A tryptophan, the bulkiest of the amino acids, sits on a β-strand of the DUF2917 domain-containing protein from Chitinimonas taiwanensis. Around it lie hydrophobic side chains and an aspartate, and this patch is the site for a 125-residue nanobody.

The target sequence: MQQSYRLSKESLLTLPTRAGSCIAVESGVIWFTAAGADIVLGRGHSYQLAQDEALLIQALADTHFSLRSEARTPNLPLRLANLFGRNKLLSH

The starting nanobody: QVQLVESGGGSVQAGGSLRLSCAASGYLDDDYLVGWFRQAPGKEREGVAALLVGSGSTYYADSVKGRFTVSLDNAKNTVYLQMNSLKPEDTALYYCAAAKIGAVRIRSSRDYAYWGQGTQVTVSA

Predicted structure:
């Protein structure tokens, strides 16, 4: 699944994301924090996300970017007590 | 190729101020991120502030937010770090670094390609 976004300079967007998703910038520059790291991502570059999280994305210029998600994993909450013995109930 | 030269380090009492300069002797187009890093003895190098040349957007580590200000003088191709309300824990060797924007982790020194030699800041109690 791929979703495209347009942000004007200095706009903010909160974007729910899943581990393995890829943000790619077509034009402009964005700043976001992912897994505790502050990332500046510019035109023609992409960044693969390591965890499920809601990103707060700031456009540092007028920006077009896309979010490409892995195929949805149906029933992710129903993978209770899997190999690691942990129930992960994360927001989506 | 970009060469970076820091200046303005020195000794100051707690509560004092210093201004560091980072003069670039190469072309820094709008796609450069300029970062200030510091390293105290026995500690890992840490990013404290950064500025994106094209937009003027800035980043500050929580430990310096409100006390340090980064700015750019385009005419002199120089980035400044104004350090106010200095504390003994700010004592460190301060480095200027530059990265051409791609995917840059602002606080990760590995993502910066160009480095100055550093300038010492010492803050006495």
């Amino acid at each position: 699944m791929q979703q495209s976004y347009r942000l004007s300079k200095e706009s903010l967007l909160t974007l729910p994301t899943r581990a393995g998703s890829c943000i790619a910038v077509e034009s402009g520059v964005i700043w976001f924090t992912a897994a505790g790291a502050d990332i500046v991502l510019g035109r023609g570059h992409s960044y693969q996300l390591a965890q499920d999280e809601a990103l707060l994305i700031q456009a540092l210029a007028d920006t077009h970017f896309s979010l490409r998600s892995e195929a949805r994993t149906p029933n992710l909450p129903l993978r209770l007590a899997n190999l690691f013995g942990r129930n992960k109930l994360l927001s989506h | 190729q970009v060469q970076l030269v820091e200046s303005g380090g020195g000794s100051v009492q707690a509560g004092g101020s210093l201004r560091l300069s980072c003069a670039a002797s190469g072309y820094l187009d709008d796609d450069y991120l300029v970062g200030w890093f510091r390293q105290a003895p026995g500690k890992e190098r840490e990013g404290v502030a950064a500025l994106l040349v094209g937009s003027g957007s800035t980043y500050y580590a929580d430990s310096v937010k409100g006390r340090f200000t980064v700015s750019l003088d385009n005419a002199k191709n120089t980035v400044y770090l104004q350090m106010n309300s200095l504390k003994p824990e700010d004592t460190a060797l301060y480095y200027c670094a530059a990265a051409k924007i791609g995917a840059v982790r602002i606080r990760s020194s590995r993502d910066y390609a160009y480095w100055g030699q550093g300038t010492q800041v010492t803050v006495s109690a």

All structures and outcomes here come from computational predictions assessed at the interface, not from measurements. Numbering runs sequentially along each chain, with no antibody scheme.

The nanobody's CDR2 loop starts out against the target's Val29, Trp31, Asp38 and Leu60. In CDR3, Gly102, Val104 and Ile106 make backbone hydrogen bonds to the target's Gly42, Val40 and Asp38, respectively. Each variant is built on the best design so far, called the reference, and compared with it.

## Y59S and A103L

Are Y59S and A103L together likely to improve, impair or maintain binding? They likely improve it. In CDR2, Tyr59 rests against the target's Trp31 and Asp38, whereas Ser59 keeps the tryptophan contact and hydrogen-bonds to the aspartate. In CDR3, Ala103 only grazes the target, while leucine reaches its Leu41, His45 and Tyr47. Either mutation could explain the gain, and both enter the reference.

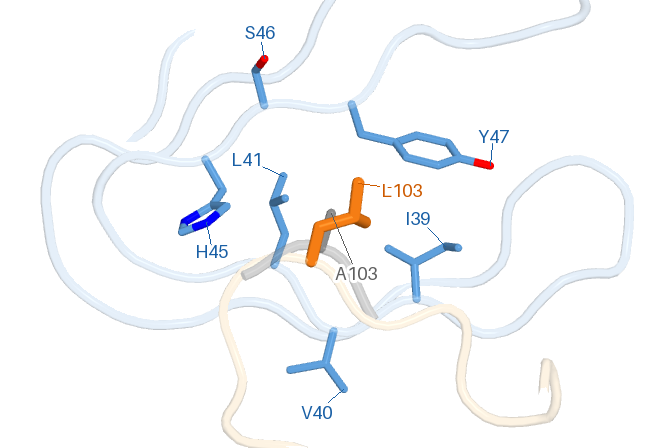
A103L beside the target's Leu41, His45 and Tyr47, with the old side chain gray, the new one orange and target residues blue. The close-ups each come from a single predicted structure, whose polar contacts are dashed; the text follows the consensus of the predictions, so the two can differ.

## S55V and G102Y

What do S55V and G102Y do to predicted affinity? They lower it sharply, leaving no reliable pose. In the reference, Ser55 of CDR2 just brushes the target's Leu60, and Gly102 bonds to its Gly42. Glycine permits close approaches and unusual backbone angles that tyrosine may not, though valine could also be responsible.

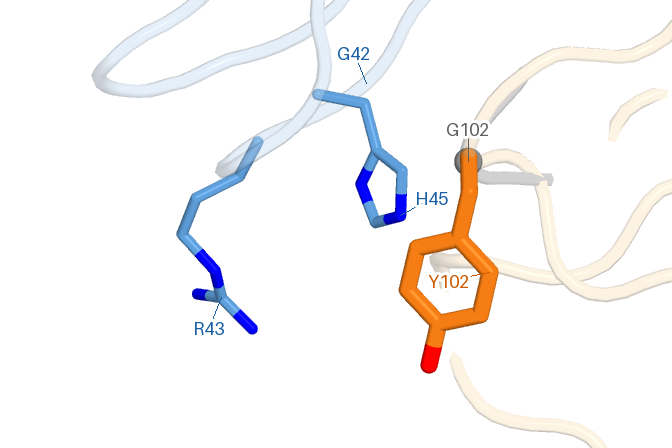
G102Y near the target's Gly42, Arg43 and His45.

## S55W and I106Y

Is there any predicted binding penalty from S55W with I106Y? Yes, a large one, and the complex cannot be modelled with confidence. The binder's Ile106 normally nestles among the target's Trp31, Asp38 and Val40. An aromatic ring may be too big there, at position 55, or at both.

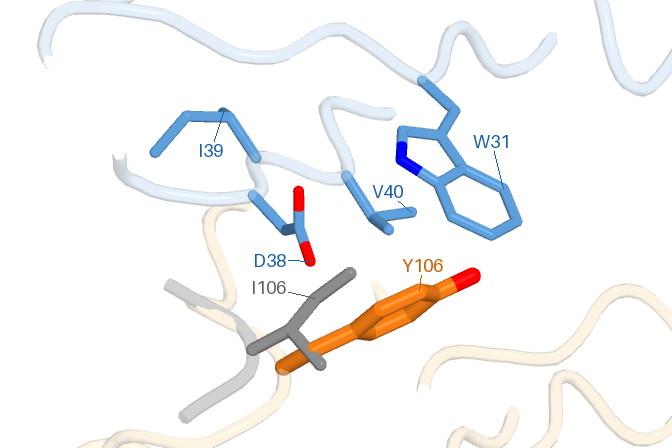
I106Y with the target's Trp31, Asp38 and Val40.

## L103V

Should we expect L103V to strengthen, weaken or preserve binding? The prediction is weaker binding. Valine still touches the target's Leu41 and Tyr47 but loses His45. It is shorter than leucine and probably fills this hydrophobic patch less well, so Leu103 stays.

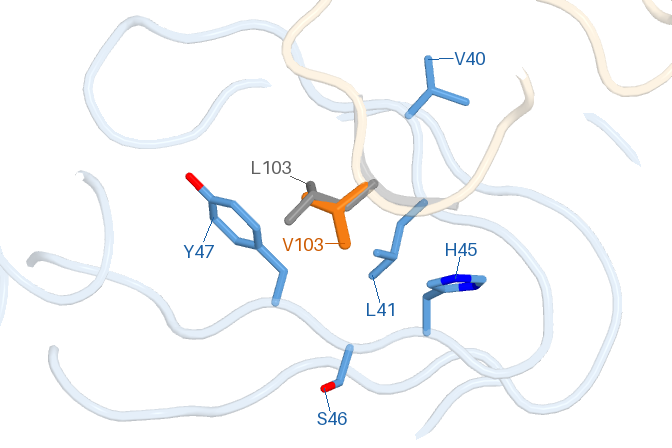
L103V by the target's Leu41, His45 and Tyr47, with the old binder laid onto the new pose.

## L52P and V104P

How does modelled affinity respond to L52P and V104P? It falls steeply, and no convincing pose emerges. In the reference, Leu52 of CDR2 leans on the target's Leu60, and Val104 pairs with the backbone of its Val40. Proline has no amide hydrogen to donate and restricts the chain, so it could disrupt either loop.

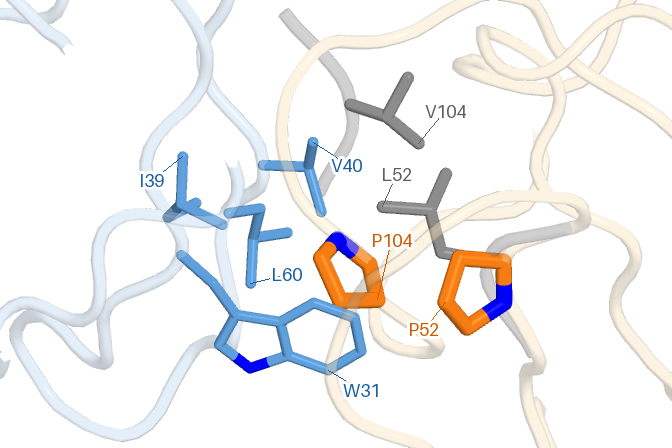
V104P and L52P near the target's Val40 and Leu60, with the variant laid onto the earlier pose.

## G102R and L103K

Do G102R and L103K carry a predicted cost? They do, a heavy one, with the binder's placement left uncertain. Two positive charges replace the glycine that bonds to the target's Gly42 and the leucine that covers its Leu41 and Tyr47. Crowding or a poorly solvated charge could be the cause.

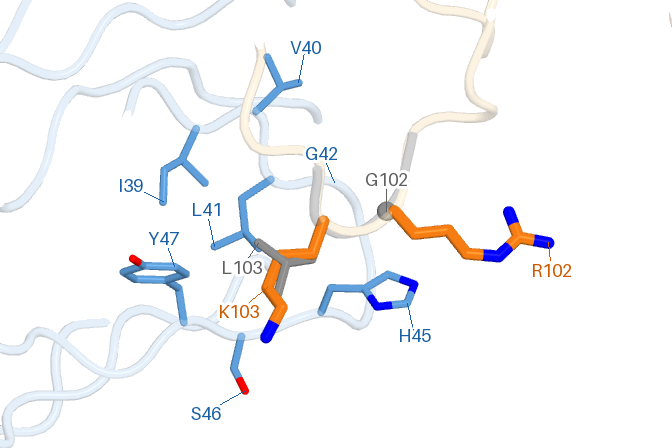
L103K and G102R alongside the target's Leu41, Gly42 and Tyr47.

## L103Q

Is L103Q likely to help binding, hurt it or leave it alone? It likely hurts a great deal, and no dependable pose is found. Glutamine is roughly leucine's size, which suggests that its polar amide is the trouble against the target's Leu41 and Tyr47.

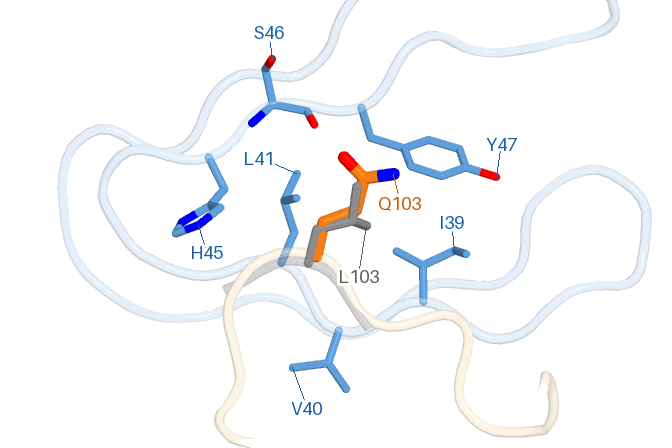
L103Q facing the target's Leu41, His45 and Tyr47.

## L103H

What does L103H do to computed affinity? It lowers it greatly, again without a trustworthy pose. Histidine's rigid, polar ring seems a poor substitute for leucine on the target's Leu41, His45 and Tyr47. The reference keeps Leu103.

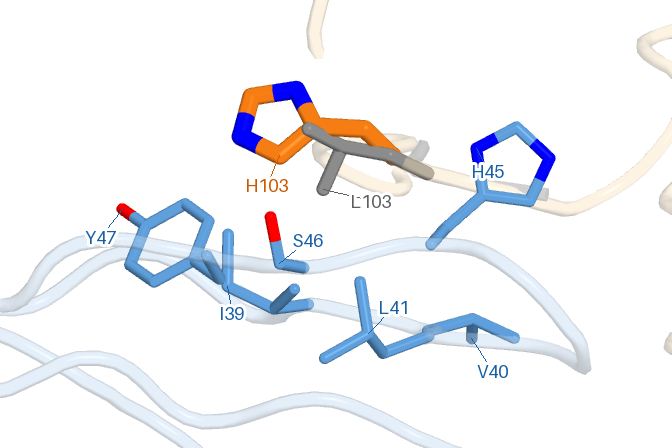
L103H next to the target's Leu41, His45 and Tyr47.

## S55E and S57I

Is a binding penalty expected from S55E and S57I? Yes, a severe one, and the docking becomes uncertain. In the reference, these CDR2 serines sit by the target's Leu60 and Trp31, respectively. The added charge or bulk may not fit, but the two effects cannot be separated.

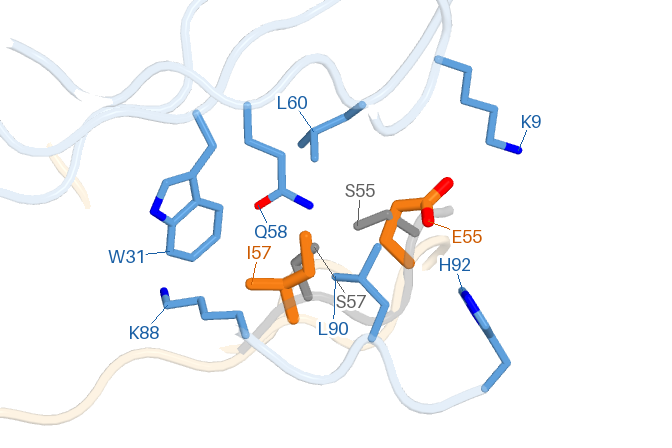
S57I and S55E near the target's Lys9, Trp31 and Leu60.

## V104R and I106R

Are V104R and I106R likely to improve, impair or maintain binding? They likely impair it badly, with no credible pose. Both positions pair with the target's strand, at Val40 and Asp38. Arginine might seem a natural partner for that aspartate, but it probably cannot replace the binder's Ile106 against the target's Trp31 and Val40, and V104R may contribute too.

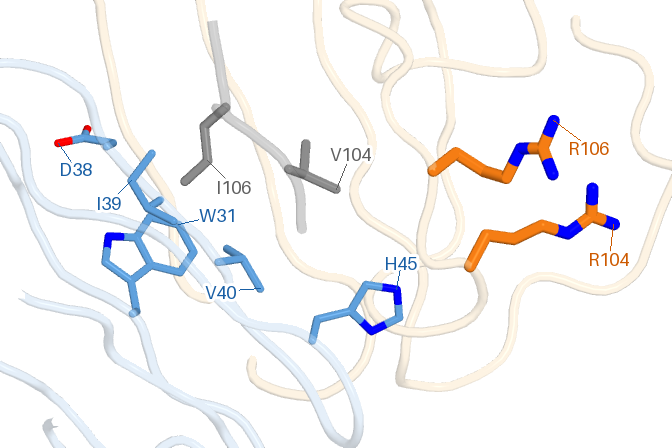
I106R and V104R along the target's Trp31, Asp38 and Val40, with the variant laid onto the earlier pose.

## R107W

What happens to predicted affinity with R107W? It rises. Arg107 of CDR3 forms a salt bridge with the target's Asp38, while tryptophan both hydrogen-bonds to that residue and lies against it. The broad ring may more than repay the lost charge pair, even though the binder also gives up Ser59's bond to Asp38 and Leu103's contact with His45. Trp107 joins the reference.

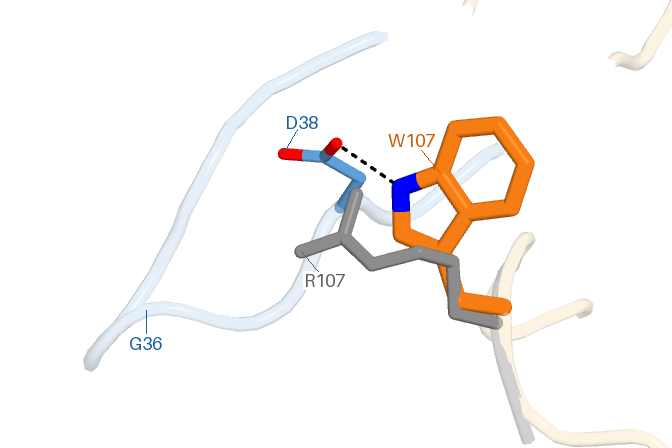
R107W beside the target's Gly36 and Asp38.

## S59L and L103M

Is there any predicted penalty from S59L with L103M? None; the pair is a bonus, and both mutations are kept. Leu59 offers the target's Trp31 a more hydrophobic partner than serine. Met103 holds on to the target's Leu41 and Tyr47 and adds Ile39.

Elsewhere, the binder's Asp31 in CDR1 gains a salt bridge to the target's Arg43. Ser55 also hydrogen-bonds through its backbone to the target's Lys9, and through its side chain to the backbone of Leu60.

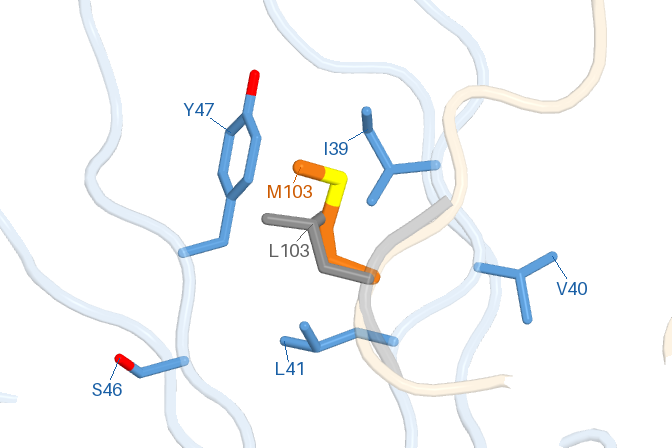
L103M among the target's Ile39, Leu41 and Tyr47.

## S55F and G102W

Should S55F and G102W strengthen, weaken or preserve binding? They are predicted to weaken it greatly. Phe55 trades the serine's hydrogen bonds for contact with the target's Val29, Leu60 and Ala61. Trp102 keeps the backbone bond to the target's Gly42 and presses against Gly42 and His45. However, the binder's Leu52 loses Val29 and its Met103 loses Ile39, suggesting that the new rings displace their neighbors.

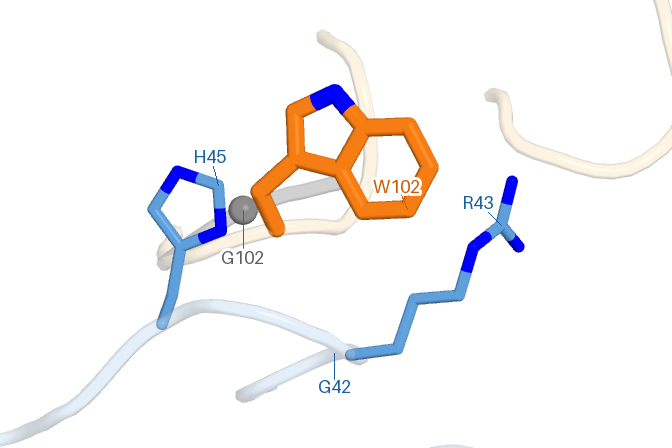
G102W by the target's Gly42, Arg43 and His45.

## M103L

What does M103L do to modelled affinity? Nothing meaningful; it holds steady, and the reference keeps Met103. Leucine now touches the same target residues, Ile39, Leu41 and Tyr47. This suggests that the gain from S59L with L103M comes mainly from position 59.

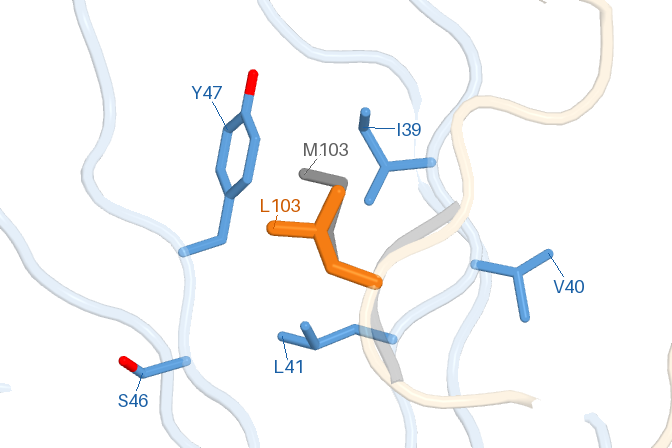
M103L against the target's Ile39, Leu41 and Tyr47.

## S57H

Does S57H bring a predicted penalty? No, and no bonus either. Histidine keeps the serine's contact with the target's Leu60 and adds a hydrogen bond to its Glu10. That bond may merely replace bonds to water, and Ser57 stays.

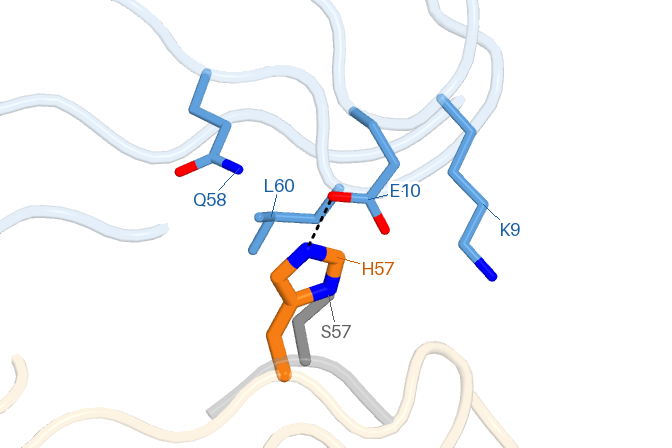
S57H near the target's Glu10 and Leu60.

## M103S

Is M103S likely to help, hurt or maintain binding? It likely hurts. Serine only skims the target's Ile39, Leu41 and Tyr47, where methionine fits snugly. The lost hydrophobic packing probably explains the drop, and the mutation is discarded.

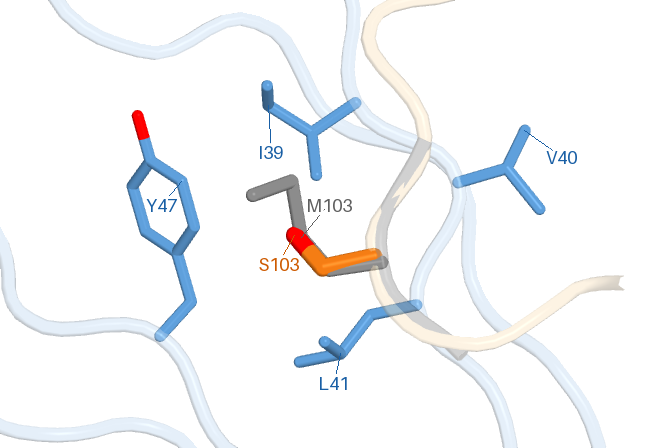
M103S with the target's Ile39, Leu41 and Tyr47.

## L59F

How does L59F change predicted affinity? It raises it, and Phe59 enters the reference. Both side chains rest on the target's Trp31, so the contacts alone do not explain the gain, though an aromatic ring may match the indole better than leucine does. Meanwhile, the binder's Ser55 swaps its hydrogen bond to the target's Leu60 for simple packing, and Arg105 loses its hold on the target's Ile39.

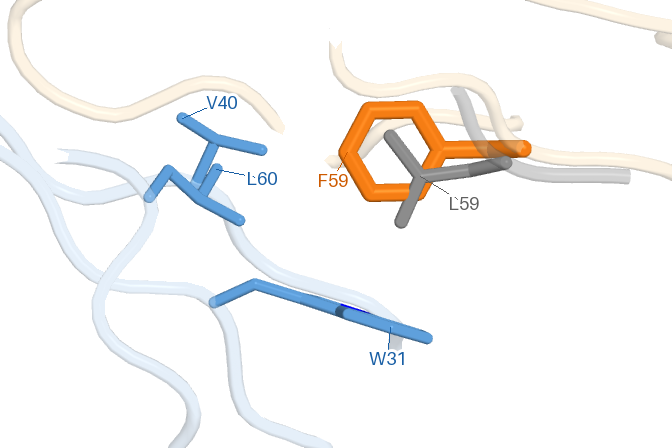
L59F beside the target's Trp31, Val40 and Leu60.

## S55Y and I106T

Is any binding cost expected from S55Y with I106T? Yes, a large one. Tyr55 leaves the target's Leu60 for Val29 and Ala61. Thr106 keeps the backbone bond to the target's Asp38 but loses isoleucine's packing against Asp38 and Val40. Either shift could be responsible, and the binder's Arg105 regaining contact with Ile39 does not make up for them.

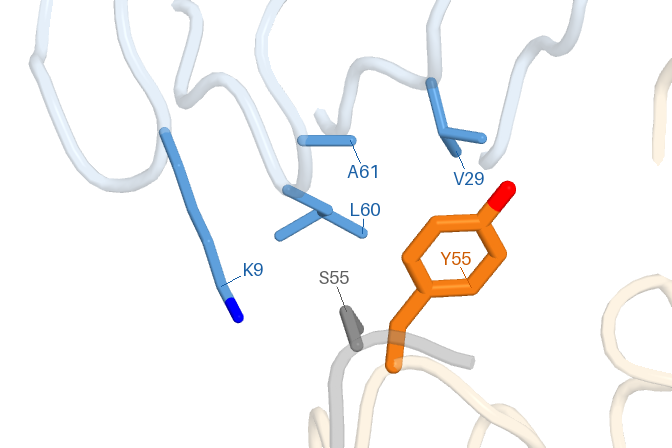
S55Y near the target's Val29, Leu60 and Ala61.

## R105F

Is R105F likely to improve, impair or maintain binding? It likely maintains it. Arg105 of CDR3 hardly reaches the target's Asp38 and Ile39, whereas phenylalanine settles against Ala37, Ile39 and Tyr47. The extra contacts bring no clear benefit, for reasons the structure does not reveal, so Arg105 stays.

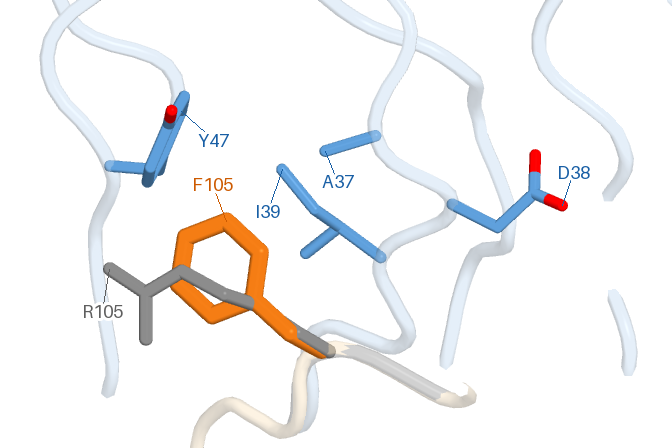
R105F alongside the target's Ala37, Ile39 and Tyr47.

## What the target wants

The best design is the one produced by L59F. It differs from the start by Y59F, A103M and R107W, has a confidently modelled interface and is predicted to bind far better.

Its sequence: QVQLVESGGGSVQAGGSLRLSCAASGYLDDDYLVGWFRQAPGKEREGVAALLVGSGSTFYADSVKGRFTVSLDNAKNTVYLQMNSLKPEDTALYYCAAAKIGMVRIWSSRDYAYWGQGTQVTVSA

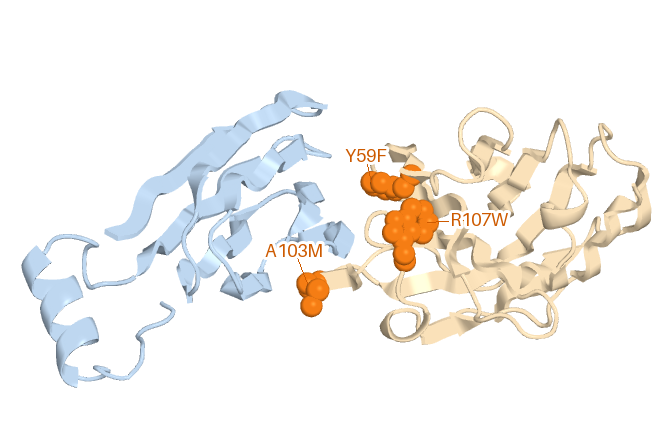
The final complex, with the target pale blue, the binder pale orange and the side chains changed by Y59F, A103M and R107W as orange spheres.

The predictions favor a CDR3 that runs along the target's strand, with Gly102, Val104 and Ile106 bonding to the backbones of Gly42, Val40 and Asp38. Position 103 needs a long hydrophobic side chain, methionine or leucine, against the target's Ile39, Leu41 and Tyr47. Valine and serine do worse there, and glutamine and histidine far worse.

The models also prefer phenylalanine at binder position 59 against the target's Trp31, and tryptophan at 107 against its Asp38. Around these, the binder's Leu52, Ser55, Ser57 and Ile101 cover the target's Val29, Val40 and Leu60, and its Asp31 pairs with the target's Arg43.

The predictions argue against enlarging the binder's Ser55 or Gly102, introducing prolines at 52 and 104, or replacing Ile106 with aromatic, charged or polar residues. Those mutations come only in pairs, so their individual costs remain uncertain. Positions 57 and 105 accept histidine and phenylalanine, respectively, but the added contacts bring no predicted gain.